Designing a small binder for the zinc uptake regulator

The target is the zinc uptake regulator, a Fur family transcriptional regulator.

Target sequence: MSNACAHAHNHDHAPTPDARAARLEAAQTLCVDSGERMTSSRLRTYELILEANGPIKAYDVIDRFHPEGAAKPPTVYRALSFLEQMGLIHRIESLNAFVACDTHDHKHTAGFLLCECCGQSEEIAIPNVADVETRAAKTGFRVNHITLEARGLCQACQTDH

Starting binder sequence: SALDGLTPDQLATAFFKEFQRRTEEAIRKHGLNEEEAEKAGAEIFKALLKKYPDLPKEYRKLQ

A model of the two together, with the target as the first chain:
């Protein structure tokens, strides 16, 4: 694992094994309550994203999917689409990478602070976006999601710059 | 074309979003069950590889 950042810093934000298990159970409950199924492919995809320390690319999920080999790409892409629609993960558009959702609002809004040095992401709550949704509705546009991405340096990376 | 000048990640995002759109439309239009959706997804994936010849190999994972 190479990075351009020469800093030695601990950005481990991955959940503990117990926290991951709890999140997996909560995700299965959410699917059942929504009339959906958490298929084995959906569950494995979510598990890999939860285990990642920071944003993970689709091709890394594909490569790590099975103990003995990669998944077929469309299987993972469909699972990612499902998880995003359920609000369980977010896509960071500028990186084409995914993180597990850790906010209280799973619907259509997510904000991210993206460290340009170490690659850490932090999800934040963003302000009321009701005006955007209202204007979209007036034109017949259906909003599927809204994201805000702020790029900069985390506290650890600032101290070494 | 609209794809000219995109970075590898932007191209992959465009590919992924189109894959999502086409698979969701196919499932909705035809009432596909999970097995049928998997098959449709595989077919759409192959068709989109032809449309996105510059998609980086990491994203294509050719059989």
């Amino acid at each position: 694992m190479s990075n351009a950042c020469a800093h030695a810093h601990n950005h481990d934000h991955a959940p503990t094994p117990d926290a991951r298990a709890a999140r997996l159970e909560a995700a299965q409950t959410l699917c059942v309550d929504s009339g959906e199924r958490m298929t084995s492919s959906r569950l494995r995809t979510y598990e890999l994203i939860l285990e990642a320390n920071g944003p993970i690319k689709a091709y890394d999920v594909i490569d790590r999917f099975h103990p003995e080999g990669a998944a077929k790409p469309p299987t993972v892409y469909r699972a990612l689409s499902f998880l995003e629609q359920m609000g369980l993960i977010h896509r960071i558009e500028s990186l084409n990478a995914f993180v597990a959702c850790d906010t209280h609002d799973h619907k259509h809004t997510a904000g991210f602070l993206l460290c340009e040095c170490c690659g850490q992401s932090e999800e934040i709550a963003i302000p009321n976006v009701a005006d955007v949704e209202t204007r979209a509705a007036k034109t017949g546009f259906r909003v599927n999601h809204i994201t805000l991405e702020a790029r900069g340096l985390c506290q650890a990376c600032q101290t070494d710059h | 074309s609209a794809l000219d000048g995109l970075t590898p990640d932007q191209l992959a995002t465009a590919f992924f979003k189109e894959f999502q759109r086409r698979t969701e439309e196919a499932i909705r239009k035809h009432g596909l069950n999970e097995e049928e959706a998997e098959k449709a997804g595989a077919e759409i994936f192959k068709a989109l590889l032809k449309k996105y010849p510059d998609l980086p190999k990491e994203y294509r994972k050719l059989q």

All structures and binding effects here come from computation rather than measurement.

Trial 1 makes p.Lys17Arg and p.Glu34Asp in the starting binder, the first reference for comparison. Lys17 forms a salt bridge with target Glu93 and lies against Arg91, while Glu34 pairs with target Arg42 and Arg78. Does the variant gain or lose affinity?

Prediction: Neither, and the reference stays. Arg17 adds contacts with target Glu84 and His145, while Asp34 trades both partners for target Arg37. Gains and losses may cancel.

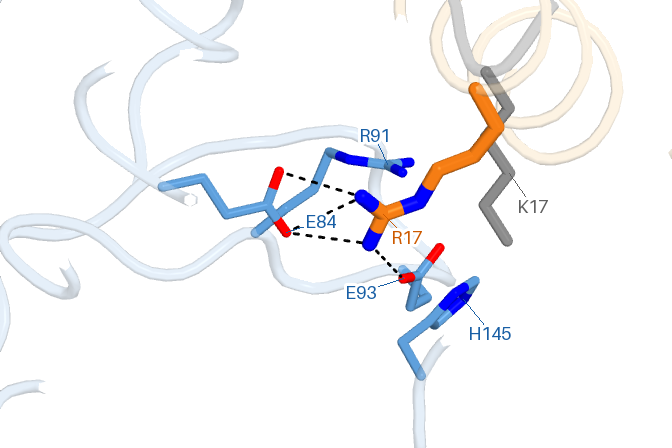
Close-up of p.Lys17Arg, with the old side chain gray, the new one orange, and target Glu84, Arg91, Glu93 and His145 blue. These views use one predicted model apiece and draw its polar contacts as dashes; the discussion ignores those that don't recur across predictions.

Trial 2 combines p.Lys17Arg with p.Gln20Glu. Gln20 hydrogen-bonds to target Ser81 and Arg91. What is this pair likely to do to binding?

Prediction: Likely enhance it, and the variant becomes the reference. Arg17 again reaches target Glu84 and His145, and Glu20 forms a salt bridge with target Arg91, despite lying near Glu84. Together they seem to complement this patch of mixed charge.

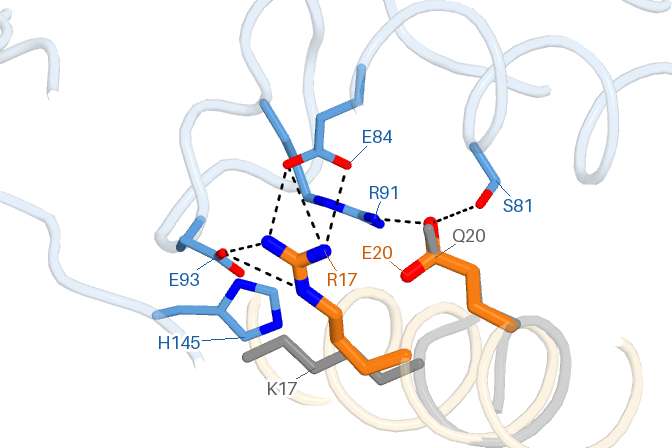
Close-up of p.Lys17Arg and p.Gln20Glu with target Ser81, Glu84, Arg91, Glu93 and His145.

Trial 3 makes p.Gln63His at the binder's tail, where Gln63 grazes target Asp63 and Ala70. What is the expected affinity change?

Prediction: None to speak of, so Gln63 stays. His63 rests on target Ala70, a peripheral contact that apparently adds little.

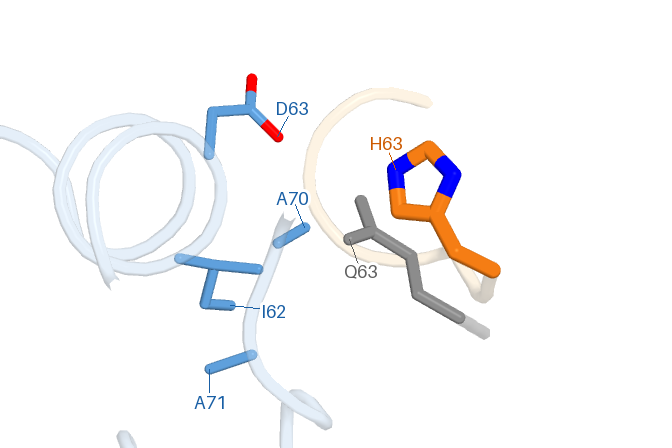
Close-up of p.Gln63His with target Asp63 and Ala70.

Trial 4 makes p.Asp9Ala and p.Arg17Ser in the first helix. Asp9 pairs with target Lys57 and touches Leu95, while Arg17 bridges target Glu84 and Glu93. Would these substitutions tighten or loosen the grip?

Prediction: Loosen it greatly, and neither is kept. Ala9 hardly reaches the target, and Ser17 only hydrogen-bonds to target Arg91. The lost salt bridges probably matter, though each position's share is unknown.

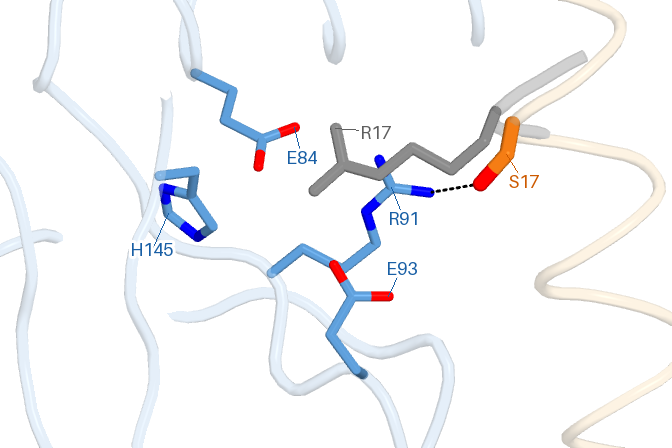
Close-up of p.Arg17Ser with target Glu84, Arg91, Glu93 and His145.

Trial 5 makes p.Ala12Gly in the first helix, where Ala12 sits against target Asn96. Does the variant gain or lose affinity?

Prediction: It gains affinity and becomes the reference. Gly12 only brushes Asn96, while binder Phe15 settles against target Tyr77 and binder Tyr59 against target Asn96. Glycine usually destabilizes a helix, but removing the methyl group may let these neighbors fit more closely.

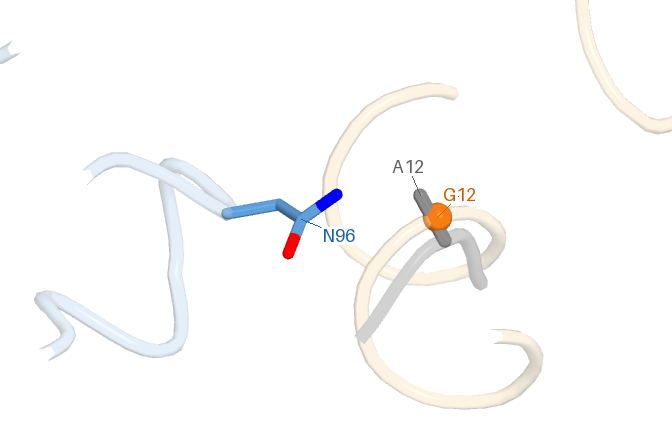
Close-up of p.Ala12Gly with target Asn96.

Trial 6 combines p.Glu34Tyr and p.Gln63Asp. In this reference, Glu34 of the second helix skims target Thr39 and Arg78, and Gln63 leans on target Lys72. What are they likely to do to binding?

Prediction: Likely diminish it sharply, and both are dropped. The variant cannot be placed reliably on the target, so its contacts offer no explanation.

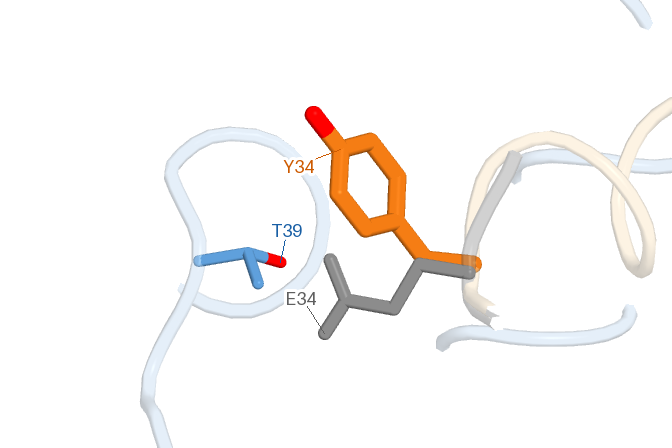
Close-up of p.Glu34Tyr, laid onto the earlier design's pose, with target Thr39.

Trial 7 makes p.Asp9Leu and p.Glu58Leu. Asp9 pairs with target Lys57, and the loop residue Glu58 lies against target Tyr59. What affinity change is expected?

Prediction: A large decrease, so the reference stands. Leu9 touches target Asn96 but cannot form a salt bridge, and Leu58 finds no lasting partner. Binder Thr13 and Arg17 also lose contacts, suggesting a disturbance that spreads along the first helix.

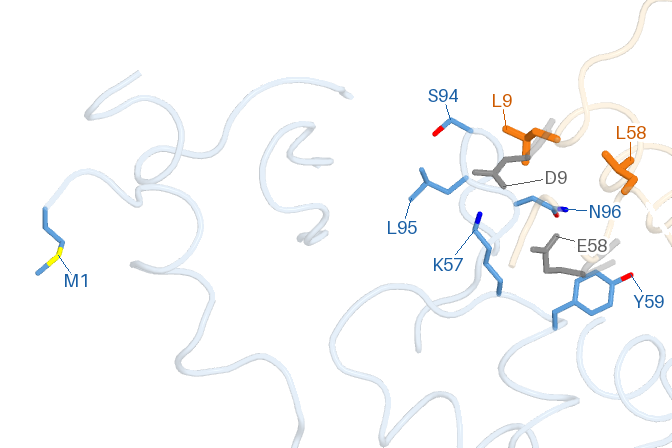
Close-up of p.Asp9Leu and p.Glu58Leu with target Lys57, Tyr59, Leu95 and Asn96.

Trial 8 makes p.Glu38Pro in the second helix, where Glu38 hydrogen-bonds to target Thr75. Would it tighten or loosen the grip?

Prediction: Loosen it, and Glu38 stays. Pro38 touches target Arg78 but gives up the hydrogen bond. Lacking a backbone amide hydrogen, proline may also strain the helix.

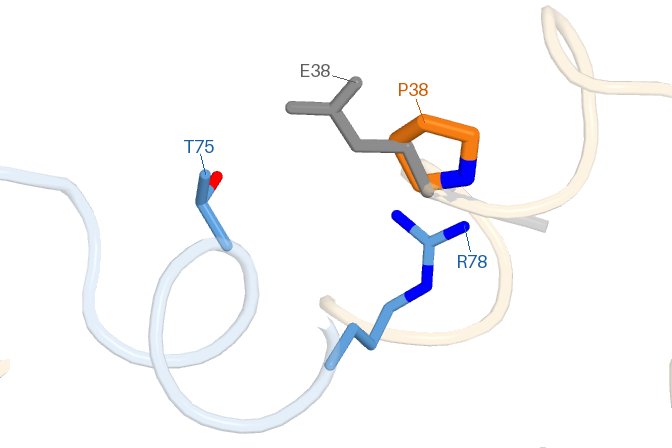
Close-up of p.Glu38Pro with target Thr75 and Arg78.

Trial 9 makes p.Glu38Trp, replacing the same partner of target Thr75. Does this variant gain or lose affinity?

Prediction: It loses affinity and is set aside. Trp38 still hydrogen-bonds to Thr75 and also touches target Lys72, but binder Thr13 loses its bond to target Asn96. The contacts leave the cause unclear, though both tryptophan and proline remove a negative charge near basic target residues.

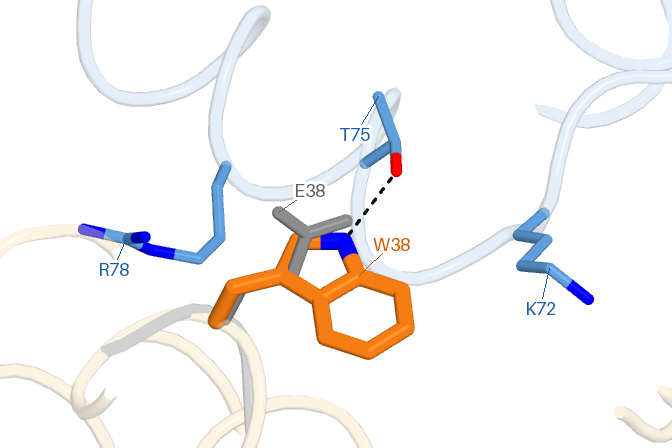
Close-up of p.Glu38Trp with target Lys72, Thr75 and Arg78.

Trial 10 makes p.Phe19Glu in the first helix. The Phe19 ring nestles against target Pro74, Tyr77 and Arg78. What is this likely to do to binding?

Prediction: Likely diminish it severely, so Phe19 stays. No dependable bound arrangement emerges. Even with an arginine nearby, a carboxylate is probably a poor replacement for a ring covering nonpolar surface.

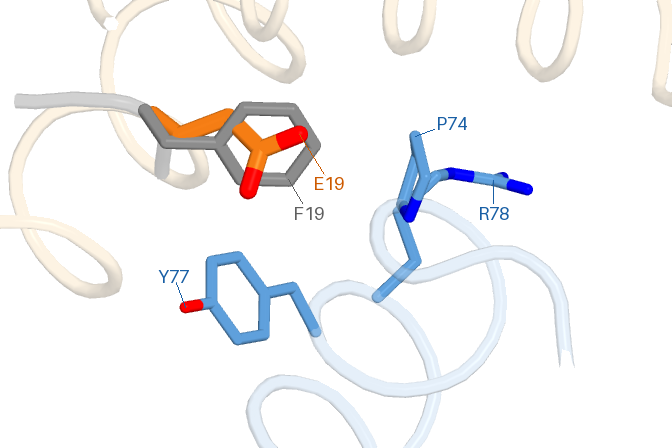
Close-up of p.Phe19Glu, laid onto the earlier design's pose, with target Pro74, Tyr77 and Arg78.

Trial 11 combines p.Thr13Ser and p.Glu58Lys. Thr13 hydrogen-bonds to target Asn96 and the backbone of target Glu93, and Glu58 rests on target Tyr59. What is the expected affinity change?

Prediction: An increase, and both enter the reference. Ser13 keeps the backbone bond and touches Asn96 without bonding to it, while Lys58 still rests on target Tyr59. No new contact explains the gain, and neither substitution can be credited alone.

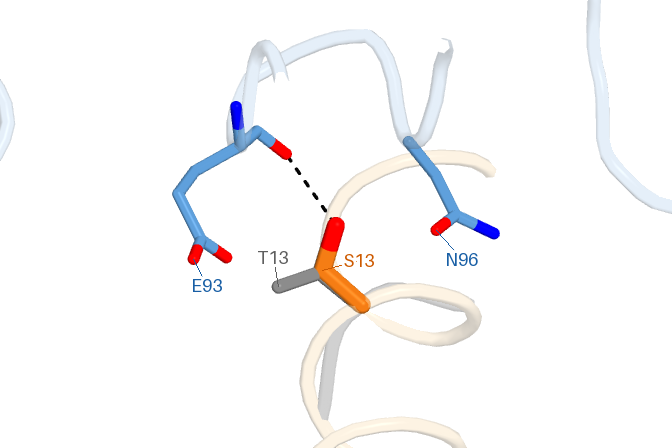
Close-up of p.Thr13Ser with target Glu93 and Asn96.

Trial 12 makes p.Asp9Leu and p.Phe15Trp. Asp9 contacts target Lys57 and Leu95, and Phe15 lies against target Tyr77. Would the pair tighten or loosen the grip?

Prediction: Loosen it greatly, leaving the reference unchanged. Trp15 still meets Tyr77, but Leu9 merely grazes target Ser94, and binder Arg17 lets go of target His145. The missing Lys57 salt bridge is a plausible cause, though the larger ring may contribute.

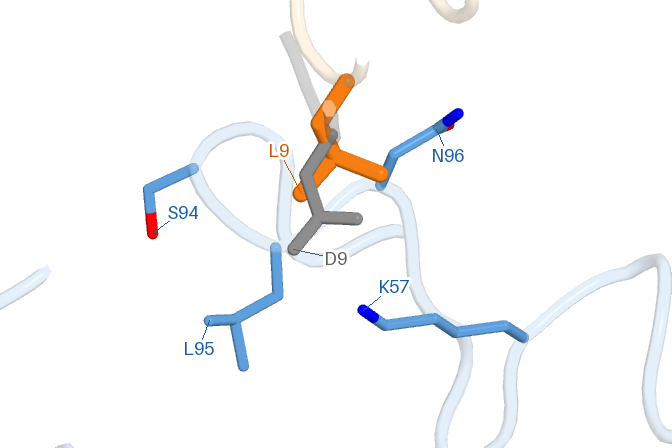
Close-up of p.Asp9Leu with target Lys57, Ser94, Leu95 and Asn96.

Trial 13 combines p.Ser13Tyr and p.Glu38Asp. Ser13 bonds to the backbone of target Glu93, while Glu38 now only skirts target Thr75 and Arg78. Does the variant gain or lose affinity?

Prediction: It loses a great deal and is discarded. Tyr13 hydrogen-bonds to target Arg91 and Glu93, and Asp38 pairs with target Arg78. However, binder Asp9, Phe16 and Arg17 lose contacts with target Leu95, Arg91 and Glu84, respectively. The bulky tyrosine may make its bonds at its neighbors' expense.

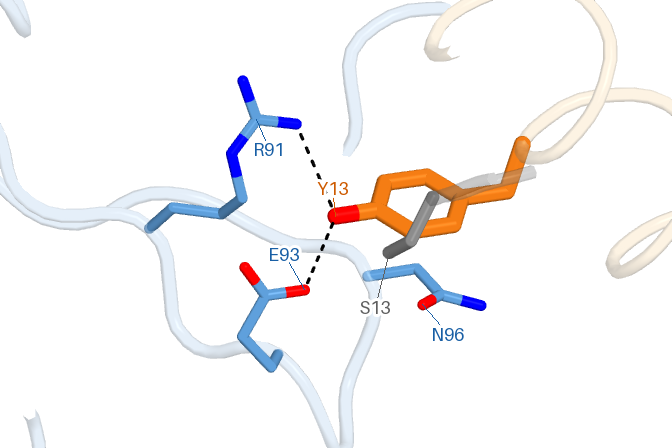
Close-up of p.Ser13Tyr with target Arg91, Glu93 and Asn96.

Trial 14 makes p.Asp9Leu and p.Glu20Asp. Asp9 and Glu20 form salt bridges with target Lys57 and Arg91, respectively. What is the likely effect on binding?

Prediction: Likely much weaker binding, and neither is kept. Leu9 lies against target Leu95 and Asn96. Asp20 retains a hydrogen bond to target Ser81 and remains near the like-charged Glu84, but seems too short to pair with Arg91. Losing both salt bridges probably explains the drop.

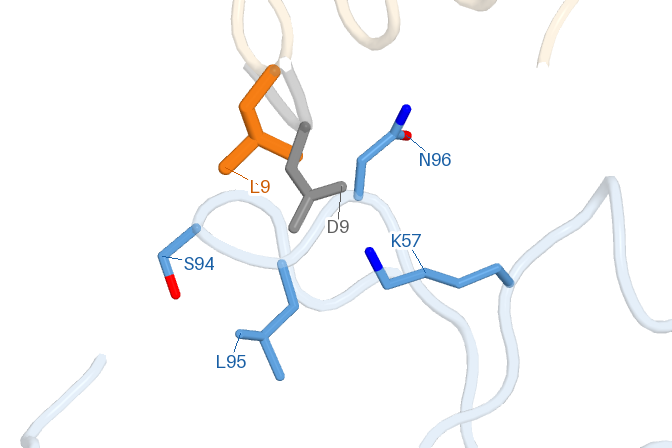
Close-up of p.Asp9Leu with target Lys57, Leu95 and Asn96.

Trial 15 makes p.Phe16Tyr in the first helix. Phe16 sits among target Tyr77, Leu80, Arg91 and Phe98. What change in affinity is expected?

Prediction: A large decrease, so Phe16 stays. Tyr16 keeps those contacts and hydrogen-bonds to target Glu84 and the Ser81 backbone, but binder Glu20 loses its salt bridge with target Arg91. Accommodating a hydroxyl in this pocket may cost more than the new bonds return.

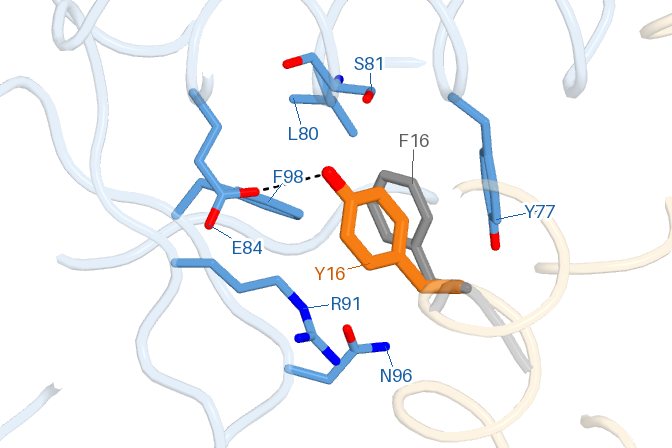
Close-up of p.Phe16Tyr with target Tyr77, Leu80, Ser81, Glu84, Arg91 and Phe98.

Trial 16 combines p.Phe19Met and p.Phe45Tyr. Phe19 covers target Pro74, Tyr77 and Arg78, while Phe45, from the second helix, covers target Pro73, Pro74 and Tyr77. Would they tighten or loosen the grip?

Prediction: Loosen it drastically, and the reference stands. The binder has no trustworthy placement, so new contacts are unknown. This largely nonpolar patch may prefer unmodified phenyl rings, but either substitution could be responsible.

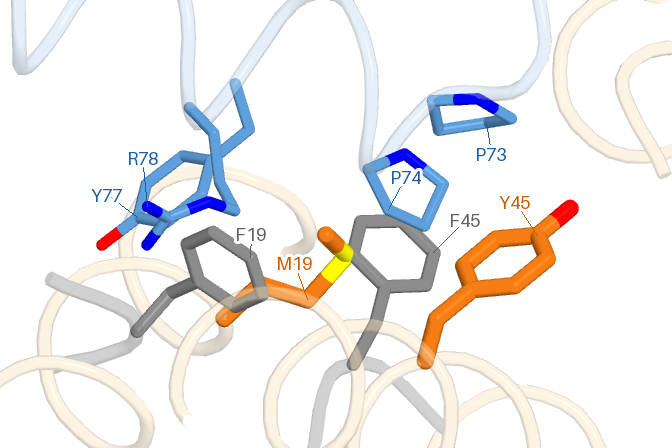
Close-up of p.Phe19Met and p.Phe45Tyr with target Pro73, Pro74, Tyr77 and Arg78.

Trial 17 makes p.Gln10Arg and p.Phe16Ile. Gln10 scarcely reaches target Ser94, and Phe16 fills the pocket lined by target Tyr77, Leu80, Arg91 and Phe98. Does the variant gain or lose affinity?

Prediction: It loses heavily and is not kept. Arg10 has no stable partner, Ile16 reaches only target Tyr77, and binder Asp9 and Ser13 lose contacts too. The shorter, branched isoleucine probably underfills the pocket, though Arg10 may also play a part.

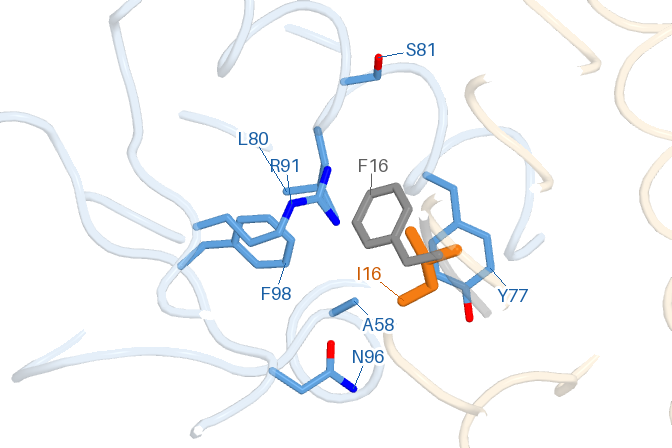
Close-up of p.Phe16Ile with target Tyr77, Leu80, Arg91 and Phe98.

The best design overall is the reference from trial 11, carrying p.Ala12Gly, p.Thr13Ser, p.Lys17Arg, p.Gln20Glu and p.Glu58Lys. It is predicted to bind far better than the starting binder, with a confidently modelled interface.

Final binder sequence: SALDGLTPDQLGSAFFREFERRTEEAIRKHGLNEEEAEKAGAEIFKALLKKYPDLPKKYRKLQ

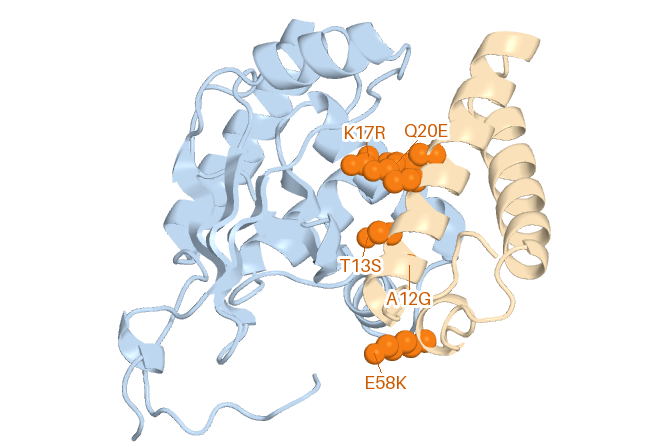
The whole final complex, with the target pale blue, the binder pale orange, and side chains that differ from the start as orange spheres.

For this target, the predictions favor a core of binder phenylalanines: Phe16 in the pocket of target Tyr77, Leu80, Arg91 and Phe98, with Phe15, Phe19 and Phe45 spread over the target's Pro73, Pro74 and Tyr77 patch. Around that core they favor matched charges, with Asp9 facing target Lys57, Arg17 facing target Glu84 and Glu93, and Glu20 long enough to reach target Arg91. Small side chains suit binder positions 12 and 13, beside target Asn96, although Ser13 is favored only as tested, together with Lys58.

The predictions argue against adding a hydroxyl at binder position 16, a negative charge at 19, or proline or tryptophan at 38. Paired substitutions also suggest avoiding the loss of Asp9, a smaller side chain at 16 or a bulky one at 13. Extra hydrogen bonds are not expected to help when they displace established packing and salt bridges.